# Redesigning a minibinder against a hydrogenase expression/formation protein

The target is a hydrogenase expression/formation C-terminal domain-containing protein from Gammaproteobacteria; the sequence used may represent just one domain. Its binding site combines an exposed strand, with a loop at either end, and a largely hydrophobic patch around a neighbouring helix.

Target sequence: SLGDSSAHSINLTQLPLSEADRLFLARLCGHGNIQIRISGYGESQINATALRHLWHVRCLDALKGPLLDSYEICPLPELVLAAPEDLADSRQRLDEVCRWLETR

Starting binder, 77 residues: PPPNERRIEIKFTQPLGEPPSEEFEQILEAATQIFEHYASLGFDVTVDVRYRRDDERGRTEITLTLTIRPRRRRRRR

Predicted complex (target, then binder):
Amino acid sequence: SLGDSSAHSINLTQLPLSEADRLFLARLCGHGNIQIRISGYGESQINATALRHLWHVRCLDALKGPLLDSYEICPLPELVLAAPEDLADSRQRLDEVCRWLETR
Amino acid sequence: PPPNERRIEIKFTQPLGEPPSEEFEQILEAATQIFEHYASLGFDVTVDVRYRRDDERGRTEITLTLTIRPRRRRRRR
């Protein structure tokens, strides 16, 4: 079985797929009951397909265009579990600036 | 959106009149893991749950929204 460490992805971002190809894949995979949207420091949409453990993942940045379009095989996409490094980094940078100001 | 805020919105739909499915229970467990993960990293995490009934489509929509913000630390000097 696809165990707890199995994370398979099919990255469509770099493939030369037509819009018709992408629509065909979406129809083949179908629609599930779960939709996940992540916002703040970028935008991500994660949609369950009709196939068990298959998710359609799209990461978008309006300033830079699409960053990722993939199908991922996993019980729950790891994207929802990963801490945004930019949020942690921003806090650390603010702390460093405050220390700098205090020593001047 | 406010600066340094991240939102994770999980939307689940099911037919009207049915109890929550096993998929929804799995989402609740995942939301708990997400909450504990970000809290352990020092973020403030809030969870909002909404229920919406869509009679026209014969569905119930359940939305969990996790809002993650950096926690301000108080330090004297």
């Amino acid at each position: 079985s696809l165990g707890d460490s199995s994370a398979h992805s099919i990255n469509l971002t770099q493939l030369p797929l037509s819009e018709a190809d992408r629509l065909f894949l979406a129809r083949l995979c179908g629609h599930g009951n779960i939709q996940i949207r992540i916002s703040g420091y970028g935008e991500s949409q994660i949609n369950a397909t009709a196939l068990r453990h298959l998710w359609h993942v799209r990461c978008l940045d309006a300033l830079k265009g699409p960053l990722l379009d993939s199908y991922e095989i996993c019980p729950l996409p790891e994207l929802v579990l990963a801490a945004p490094e930019d949020l942690a980094d921003s806090r650390q940078r603010l702390d460093e600036v405050c220390r700098w100001l205090e020593t001047r | 959106p406010p600066p340094n805020e991240r939102r994770i919105e999980i939307k689940f739909t099911q037919p009207l009149g049915e109890p929550p499915s096993e998929e929804f229970e799995q989402i609740l467990e995942a939301a708990t893991q997400i909450f504990e993960h970000y809290a352990s990293l020092g973020f403030d995490v809030t969870v909002d749950v909404r229920y919406r009934r869509d009679d026209e489509r014969g569905r119930t929509e359940i939305t969990l929204t996790l809002t993650i913000r950096p926690r301000r630390r108080r330090r004297r000097r």

Every structure here was computed, and every binding outcome is a prediction from those models rather than a measurement.

In the starting complex, the binder's first strand paired with the target's, binder R7, E9, K11 and T13 making backbone hydrogen bonds to target S39, R37, Q35 and N33. The binder's first helix lay alongside, reaching from target I34 to the patch formed by L76 and V80 to A83. Each trial made one mutation in the current lead, initially the starting binder, and was compared with that lead.

## Trial 1: R71→E

Once R71→E was introduced, the binder was predicted to be neither tighter nor weaker. This loop position near the binder's C-terminus made no lasting contact with the target as either arginine or glutamate, so the charge reversal probably had little to act on. The starting binder remained the lead.

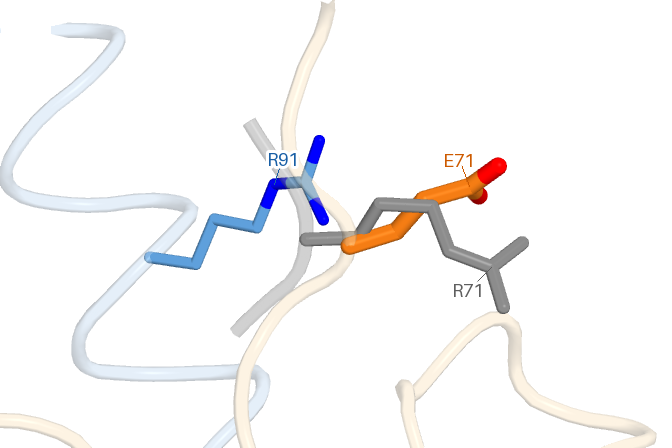
R71→E near target R91, with the old side chain in gray, the new one in orange and target residues in blue. Here and below, any dashes link polar atoms that lie close in one sampled model; the text goes by what most predictions agree on, which may be fewer bonds.

## Trial 2: K11→T

When K11→T was applied, predicted binding went up. Position 11, in the binder's pairing strand, made the same backbone hydrogen bond to target Q35 before and after, so the contacts do not explain the gain. Threonine is β-branched and favors extended backbones, and it may have steadied the strand. The mutation was carried forward.

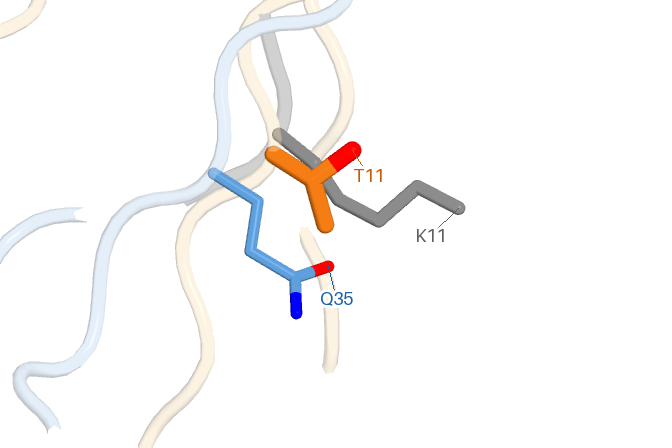
K11→T beside target Q35.

## Trial 3: R6→I

For R6→I, modelled binding was about steady. At the start of the binder's strand, arginine had rested against target I38 and L87; isoleucine met target Y41 instead, and the pose shifted. Binder P3 picked up target G40 and Y41, and binder F12 reached target I34.

In exchange, the salt bridge from binder E22 to target R52 disappeared, as did hydrogen bonds from binder E23 to target N33 and from binder Y38 to the target V80 backbone. Gains and losses apparently cancelled, and the lead kept R6.

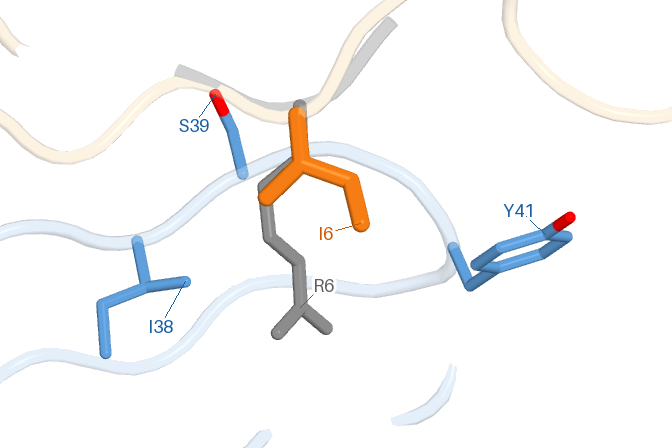
R6→I with target I38, S39 and Y41, the old binder superposed on the new pose.

## Trial 4: T11→W

With T11→W, predicted binding weakened. Tryptophan kept the backbone bond to target Q35 and added packing against target Q35 and R37. The binder moved, however, and its R6, E22 and E23 lost their contacts with target L87, R52 and N33, respectively. Since threonine had also beaten lysine, this strand position seemed to prefer a compact side chain. T11 stayed.

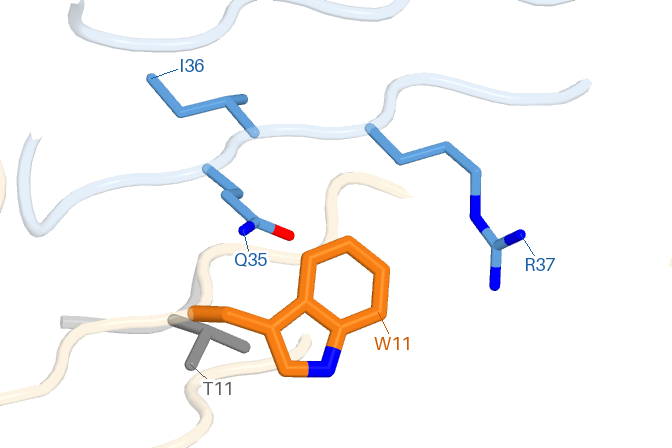
T11→W with target Q35, I36 and R37, the old binder superposed on the new pose.

## Trial 5: A30→E

Once A30→E was introduced, the binder became weaker in the prediction. Alanine in the binder's helix had sat against target L76, whereas glutamate lay against target L79 and hydrogen-bonded to its backbone. The pose changed, creating some new packing but costing the same R6, E22 and E23 contacts as in the previous trial. A longer, charged side chain probably fitted poorly against this leucine-rich surface, and it was dropped.

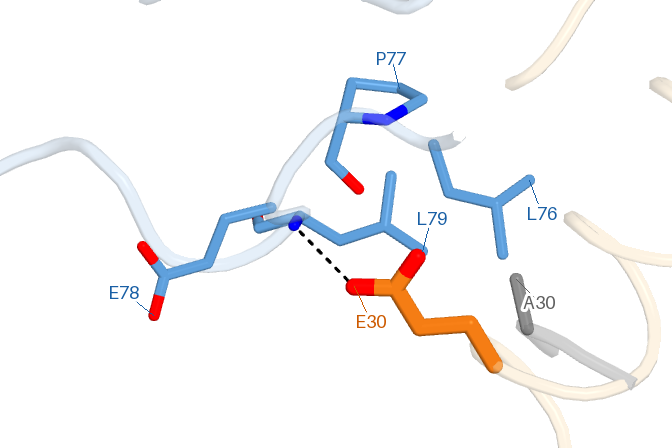
A30→E with target L76, P77, E78 and L79, the old binder superposed on the new pose.

## Trial 6: Q33→A

When Q33→A was applied, computed binding went down. Glutamine, a turn further along the binder's helix, had leaned on target L76; alanine made no consistent contact, and the pose shifted. Even a polar residue can pack through its methylene groups, and that reach was probably what alanine lacked. The lead kept Q33.

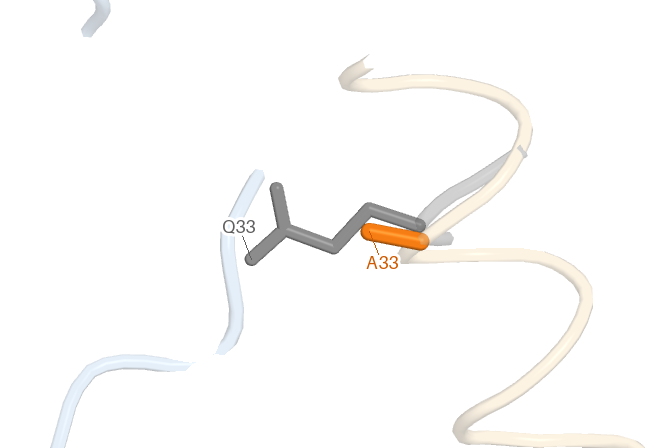
Q33→A, the old binder superposed on the new pose, with no target residue close enough to draw.

## Trial 7: E5→K

For E5→K, predicted binding was far lower. Both side chains, in the loop before the binder's strand, only grazed target S39 and G40. Yet the binder repositioned, its E22 and E23 losing target R52 and N33 and its H37 no longer packing against target L81. The local contacts do not account for so large a drop, although a longer-range effect of reversing the charge is possible. E5 was retained.

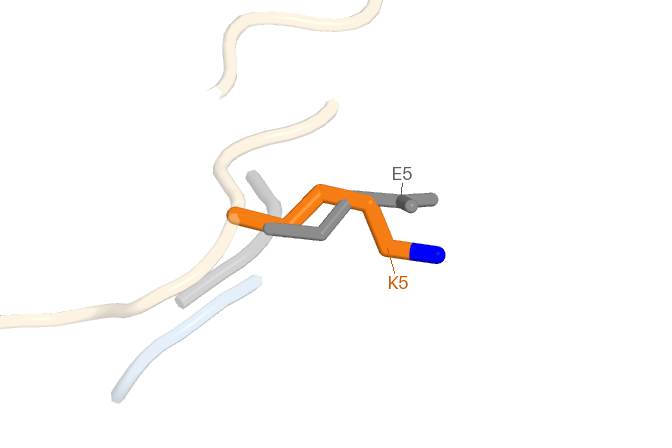
E5→K, the old binder superposed on the new pose, with no target residue close enough to draw.

## Trial 8: F12→Y

With F12→Y, modelled binding improved. Either ring packed against target N33 from the binder's strand, and the only other change was that binder F43 lost touch with target P84. No new hydrogen bond appeared to explain the gain, though a hydroxyl may suit the polar surroundings of an asparagine. The current lead now carried K11→T + F12→Y.

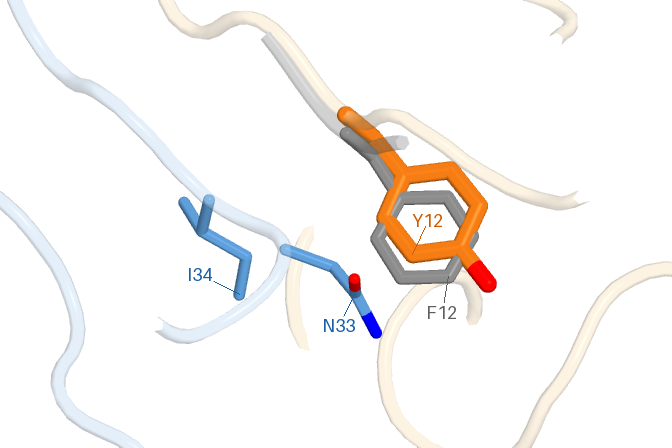
F12→Y beside target N33 and I34.

## Trial 9: E23→Q

Once E23→Q was introduced, the binder was predicted to be weaker. Glutamate, early in the binder's helix, had hydrogen-bonded to target N33 and packed against target I34; glutamine merely brushed N33. New contacts from binder R6, Y38 and F43 did not compensate. The loss of the polar link to target N33 was the likeliest cause, and E23 stayed.

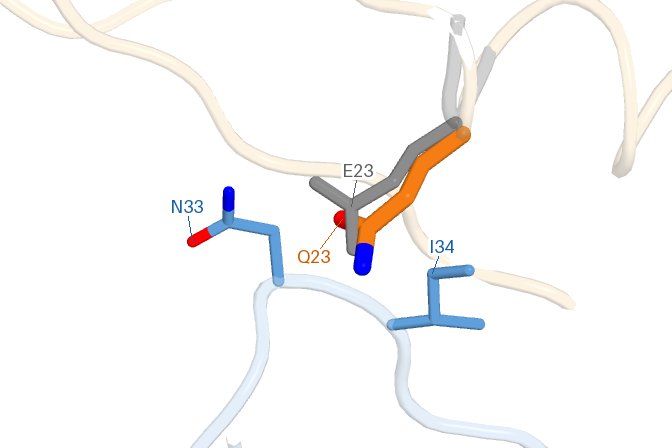
E23→Q beside target N33 and I34.

## Trial 10: I34→V

When I34→V was applied to the binder, predicted binding fell. Isoleucine in its helix had packed against target V80, while valine, one carbon smaller, contacted target L81 instead. Binder Y38 also lost its hydrogen bond to the target V80 backbone. In this lead, the smaller residue seemed to seat the helix less well, so isoleucine was kept.

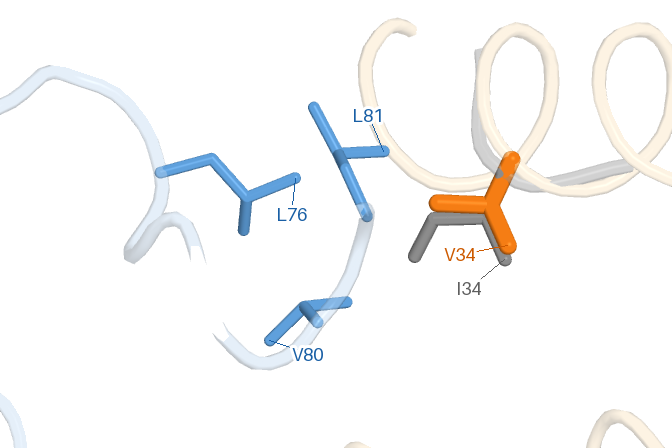
Binder I34→V with target L76, V80 and L81, the old binder superposed on the new pose.

## Trial 11: F43→E

For F43→E, computed binding was much lower. Phenylalanine, in the loop after the binder's helix, had rested on target L87, and glutamate found no stable partner. As the pose shifted, binder A30 left target L76, and binder R6 and Y38 lost hydrogen bonds to the backbone of target A82 and V80. A carboxylate was presumably a poor substitute for a ring against leucine. F43 remained.

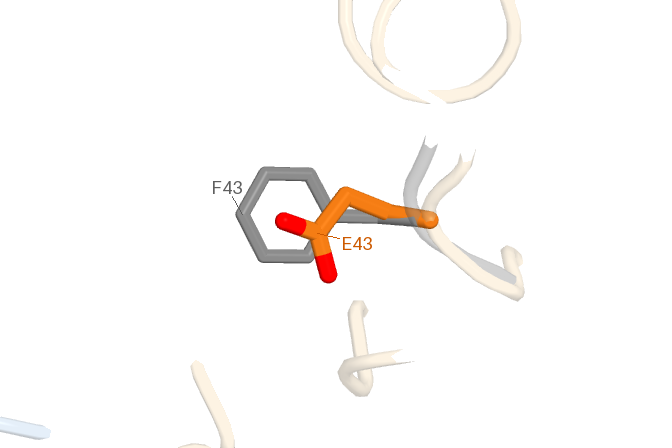
F43→E, the old binder superposed on the new pose, with no target residue close enough to draw.

## Trial 12: Y38→F

With Y38→F, binding weakened in the model. Tyrosine in the binder's helix had hydrogen-bonded to the backbone of target V80 and A82 while packing against target L81 and A83. Phenylalanine held none of these contacts, the pose moved, and binder R6 and H37 lost their own bonds to the target backbone. Only a hydroxyl had been removed, which suggests that it anchored the ring and helped position its neighbours. The lead kept Y38.

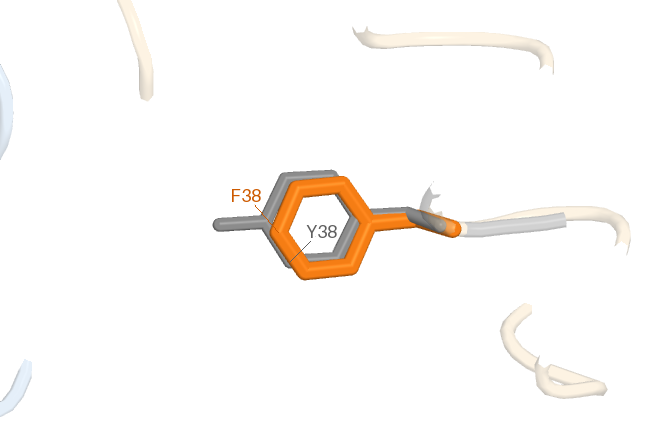
Y38→F, the old binder superposed on the new pose, with no target residue close enough to draw.

## Trial 13: Y12→S

Once Y12→S was introduced, the predicted interaction became far weaker. Where tyrosine had packed against target N33, serine hardly reached target N33 or I34. The binder shifted, losing its Y38 bond to target V80 and its F43 contact with target L87. Taken with the phenylalanine result, this suggested that a hydroxyl helped at position 12 only when carried on a ring. Y12 stayed.

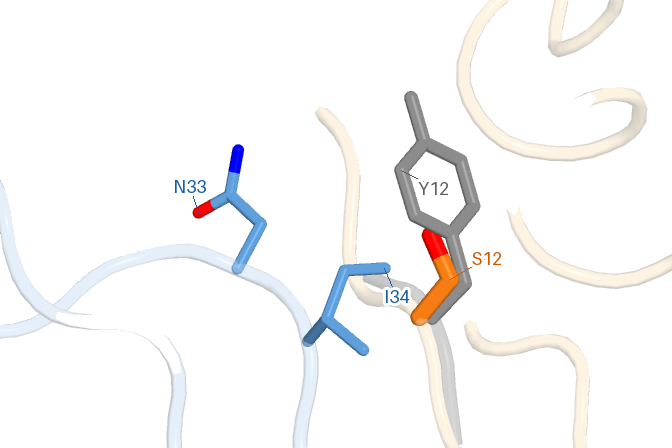
Y12→S with target N33 and I34, the old binder superposed on the new pose.

## Trial 14: I10→W

When I10→W was applied, predicted binding dropped sharply. Isoleucine in the middle of the binder's strand had packed against target I36. With tryptophan, the complex could not be modelled reliably, so its contacts cannot be interpreted. The indole may simply have been too large to fit where the strands meet. The mutation was discarded.

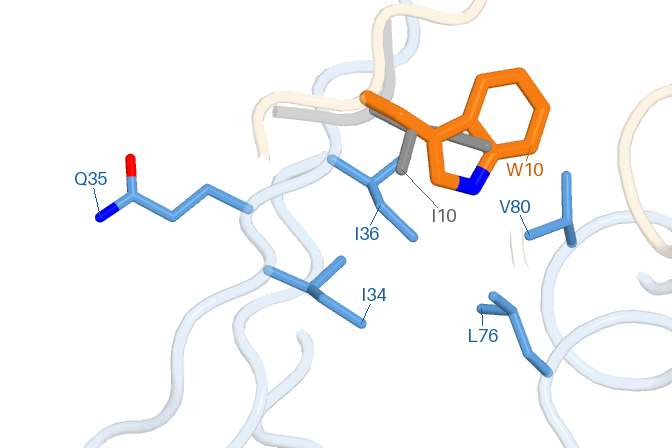
I10→W with target I34, Q35, I36, L76 and V80.

## Trial 15: H37→Y

For H37→Y, modelled binding was lower. Histidine in the binder's helix had both packed against target L81 and hydrogen-bonded to its backbone. Tyrosine kept only the packing, and binder R6 lost its bond to the target A82 backbone. The imidazole probably placed a polar atom where the longer phenol could not, and the lead retained H37.

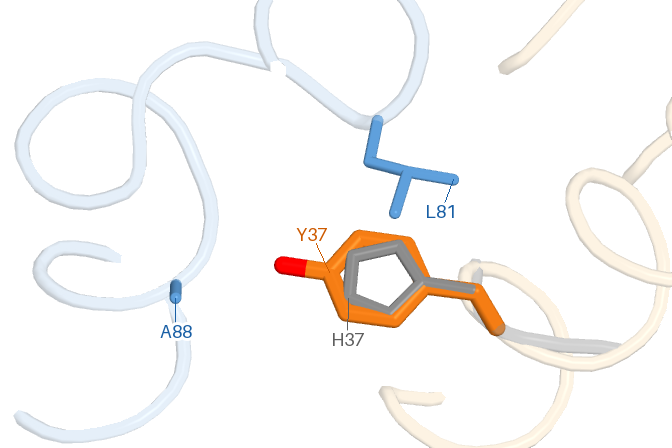
H37→Y with target L81 and A88, the old binder superposed on the new pose.

## Trial 16: E23→L

With E23→L, predicted binding weakened greatly. Leucine preserved the helix's packing against target I34, but its side chain could not hydrogen-bond to target N33. Binder T13 gained a backbone bond to that asparagine, while binder H37 lost its bond to target L81. Hydrophobic contact alone seemed insufficient at position 23, and glutamate stayed.

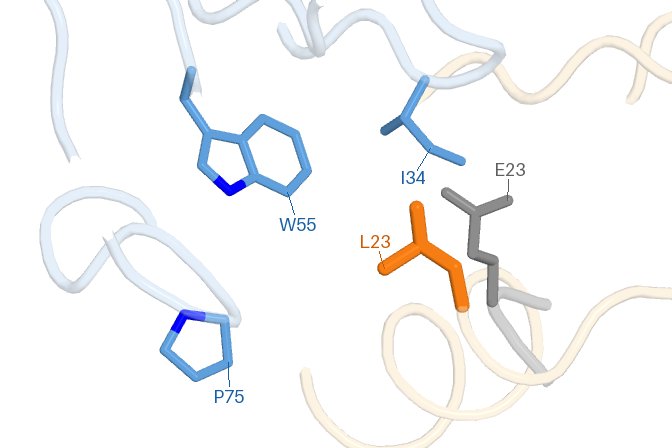
E23→L with target I34, W55 and P75.

## Trial 17: I27→A

Once I27→A was introduced, the binder was predicted to be tighter. Despite its size, alanine in the helix still touched target I34, as isoleucine had. Binder E23 gained a hydrogen bond to the target N33 backbone, while binder A30 lost contact with target L76. Less bulk may have let this end of the helix settle closer to the target. The current lead became K11→T + F12→Y + I27→A.

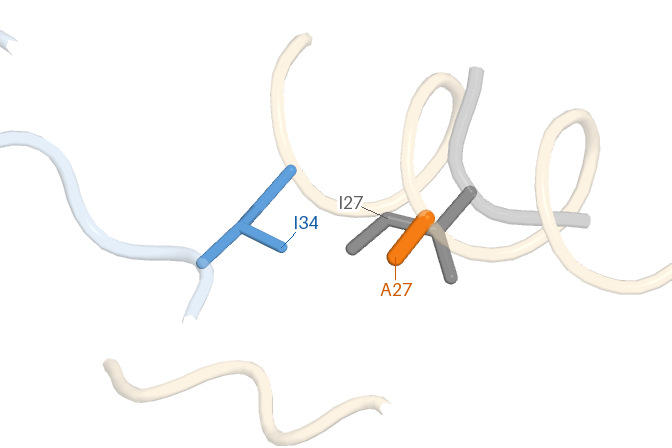
I27→A beside target I34.

## Trial 18: I34→V

When I34→V was applied to this new lead, predicted binding stayed roughly flat. Binder I34 had packed against target V80, and valine only skimmed target V80 and L81. This time no loss of the binder Y38 hydrogen bond accompanied it, which may explain why a previously costly mutation was tolerated alongside A27. The lead was unchanged.

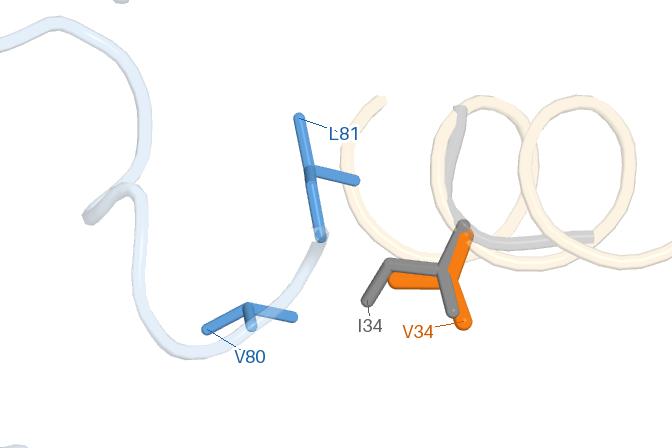
Binder I34→V beside target V80 and L81.

## Trial 19: E23→Q

For E23→Q in the lead carrying A27, computed binding was about steady. Glutamate had hydrogen-bonded to both the side chain and backbone of target N33. Glutamine kept the backbone bond, added one to the target T49 backbone, and packed against target G32, N33 and I34. Unlike in trial 9, it remained well engaged, suggesting that hydrogen bonding mattered more here than charge itself. The lead kept E23.

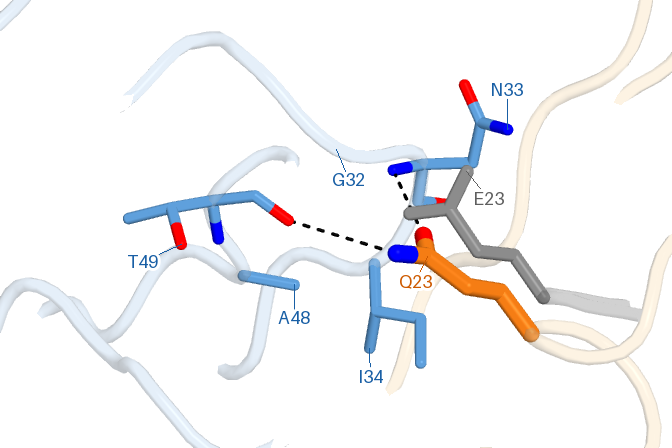
E23→Q with target G32, N33, I34, A48 and T49.

## What this target wants from a binder

The best design overall carried K11→T + F12→Y + I27→A. It was predicted to bind far better than the starting binder, with a confidently modelled interface.

Final sequence: PPPNERRIEITYTQPLGEPPSEEFEQALEAATQIFEHYASLGFDVTVDVRYRRDDERGRTEITLTLTIRPRRRRRRR

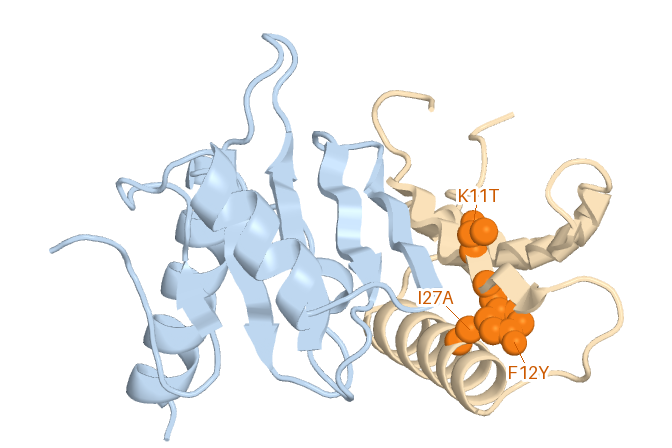
The final complex, with the target in pale blue, the binder in pale orange and side chains that differ from the start as orange spheres.

The predictions favor a binder strand paired with target N33 to S39 through the backbone of positions 7, 9, 11 and 13. Along it, they favor isoleucine at 10 against target I36, compact threonine at 11, and an aromatic ring, preferably tyrosine, at 12 against target N33. In the final model, binder R6 and I8 also covered target I38, and binder E9 and E22 formed salt bridges with target R37 and R52.

On the binder's helix, the predictions favor a hydrogen-bonding side chain at 23 for target N33, with glutamate the dependable choice, and a small alanine at 27 facing target I34. Further along, they favor glutamine at 33 reaching target L76, isoleucine at 34 against target V80 (valine was tolerated only alongside A27), and H37 and Y38 bonding to the backbone of target L81 and V80. Binder F43 was worth keeping too, although its contact with target L87 did not persist in the final model.

The models argue against tryptophan at binder positions 10 and 11, serine at 12, leucine at 23, glutamate at 30 or 43, and lysine at 5, and against swapping H37 or Y38 for aromatics that lose those backbone bonds. Overall, they favor a close fit with well-placed polar groups over added bulk.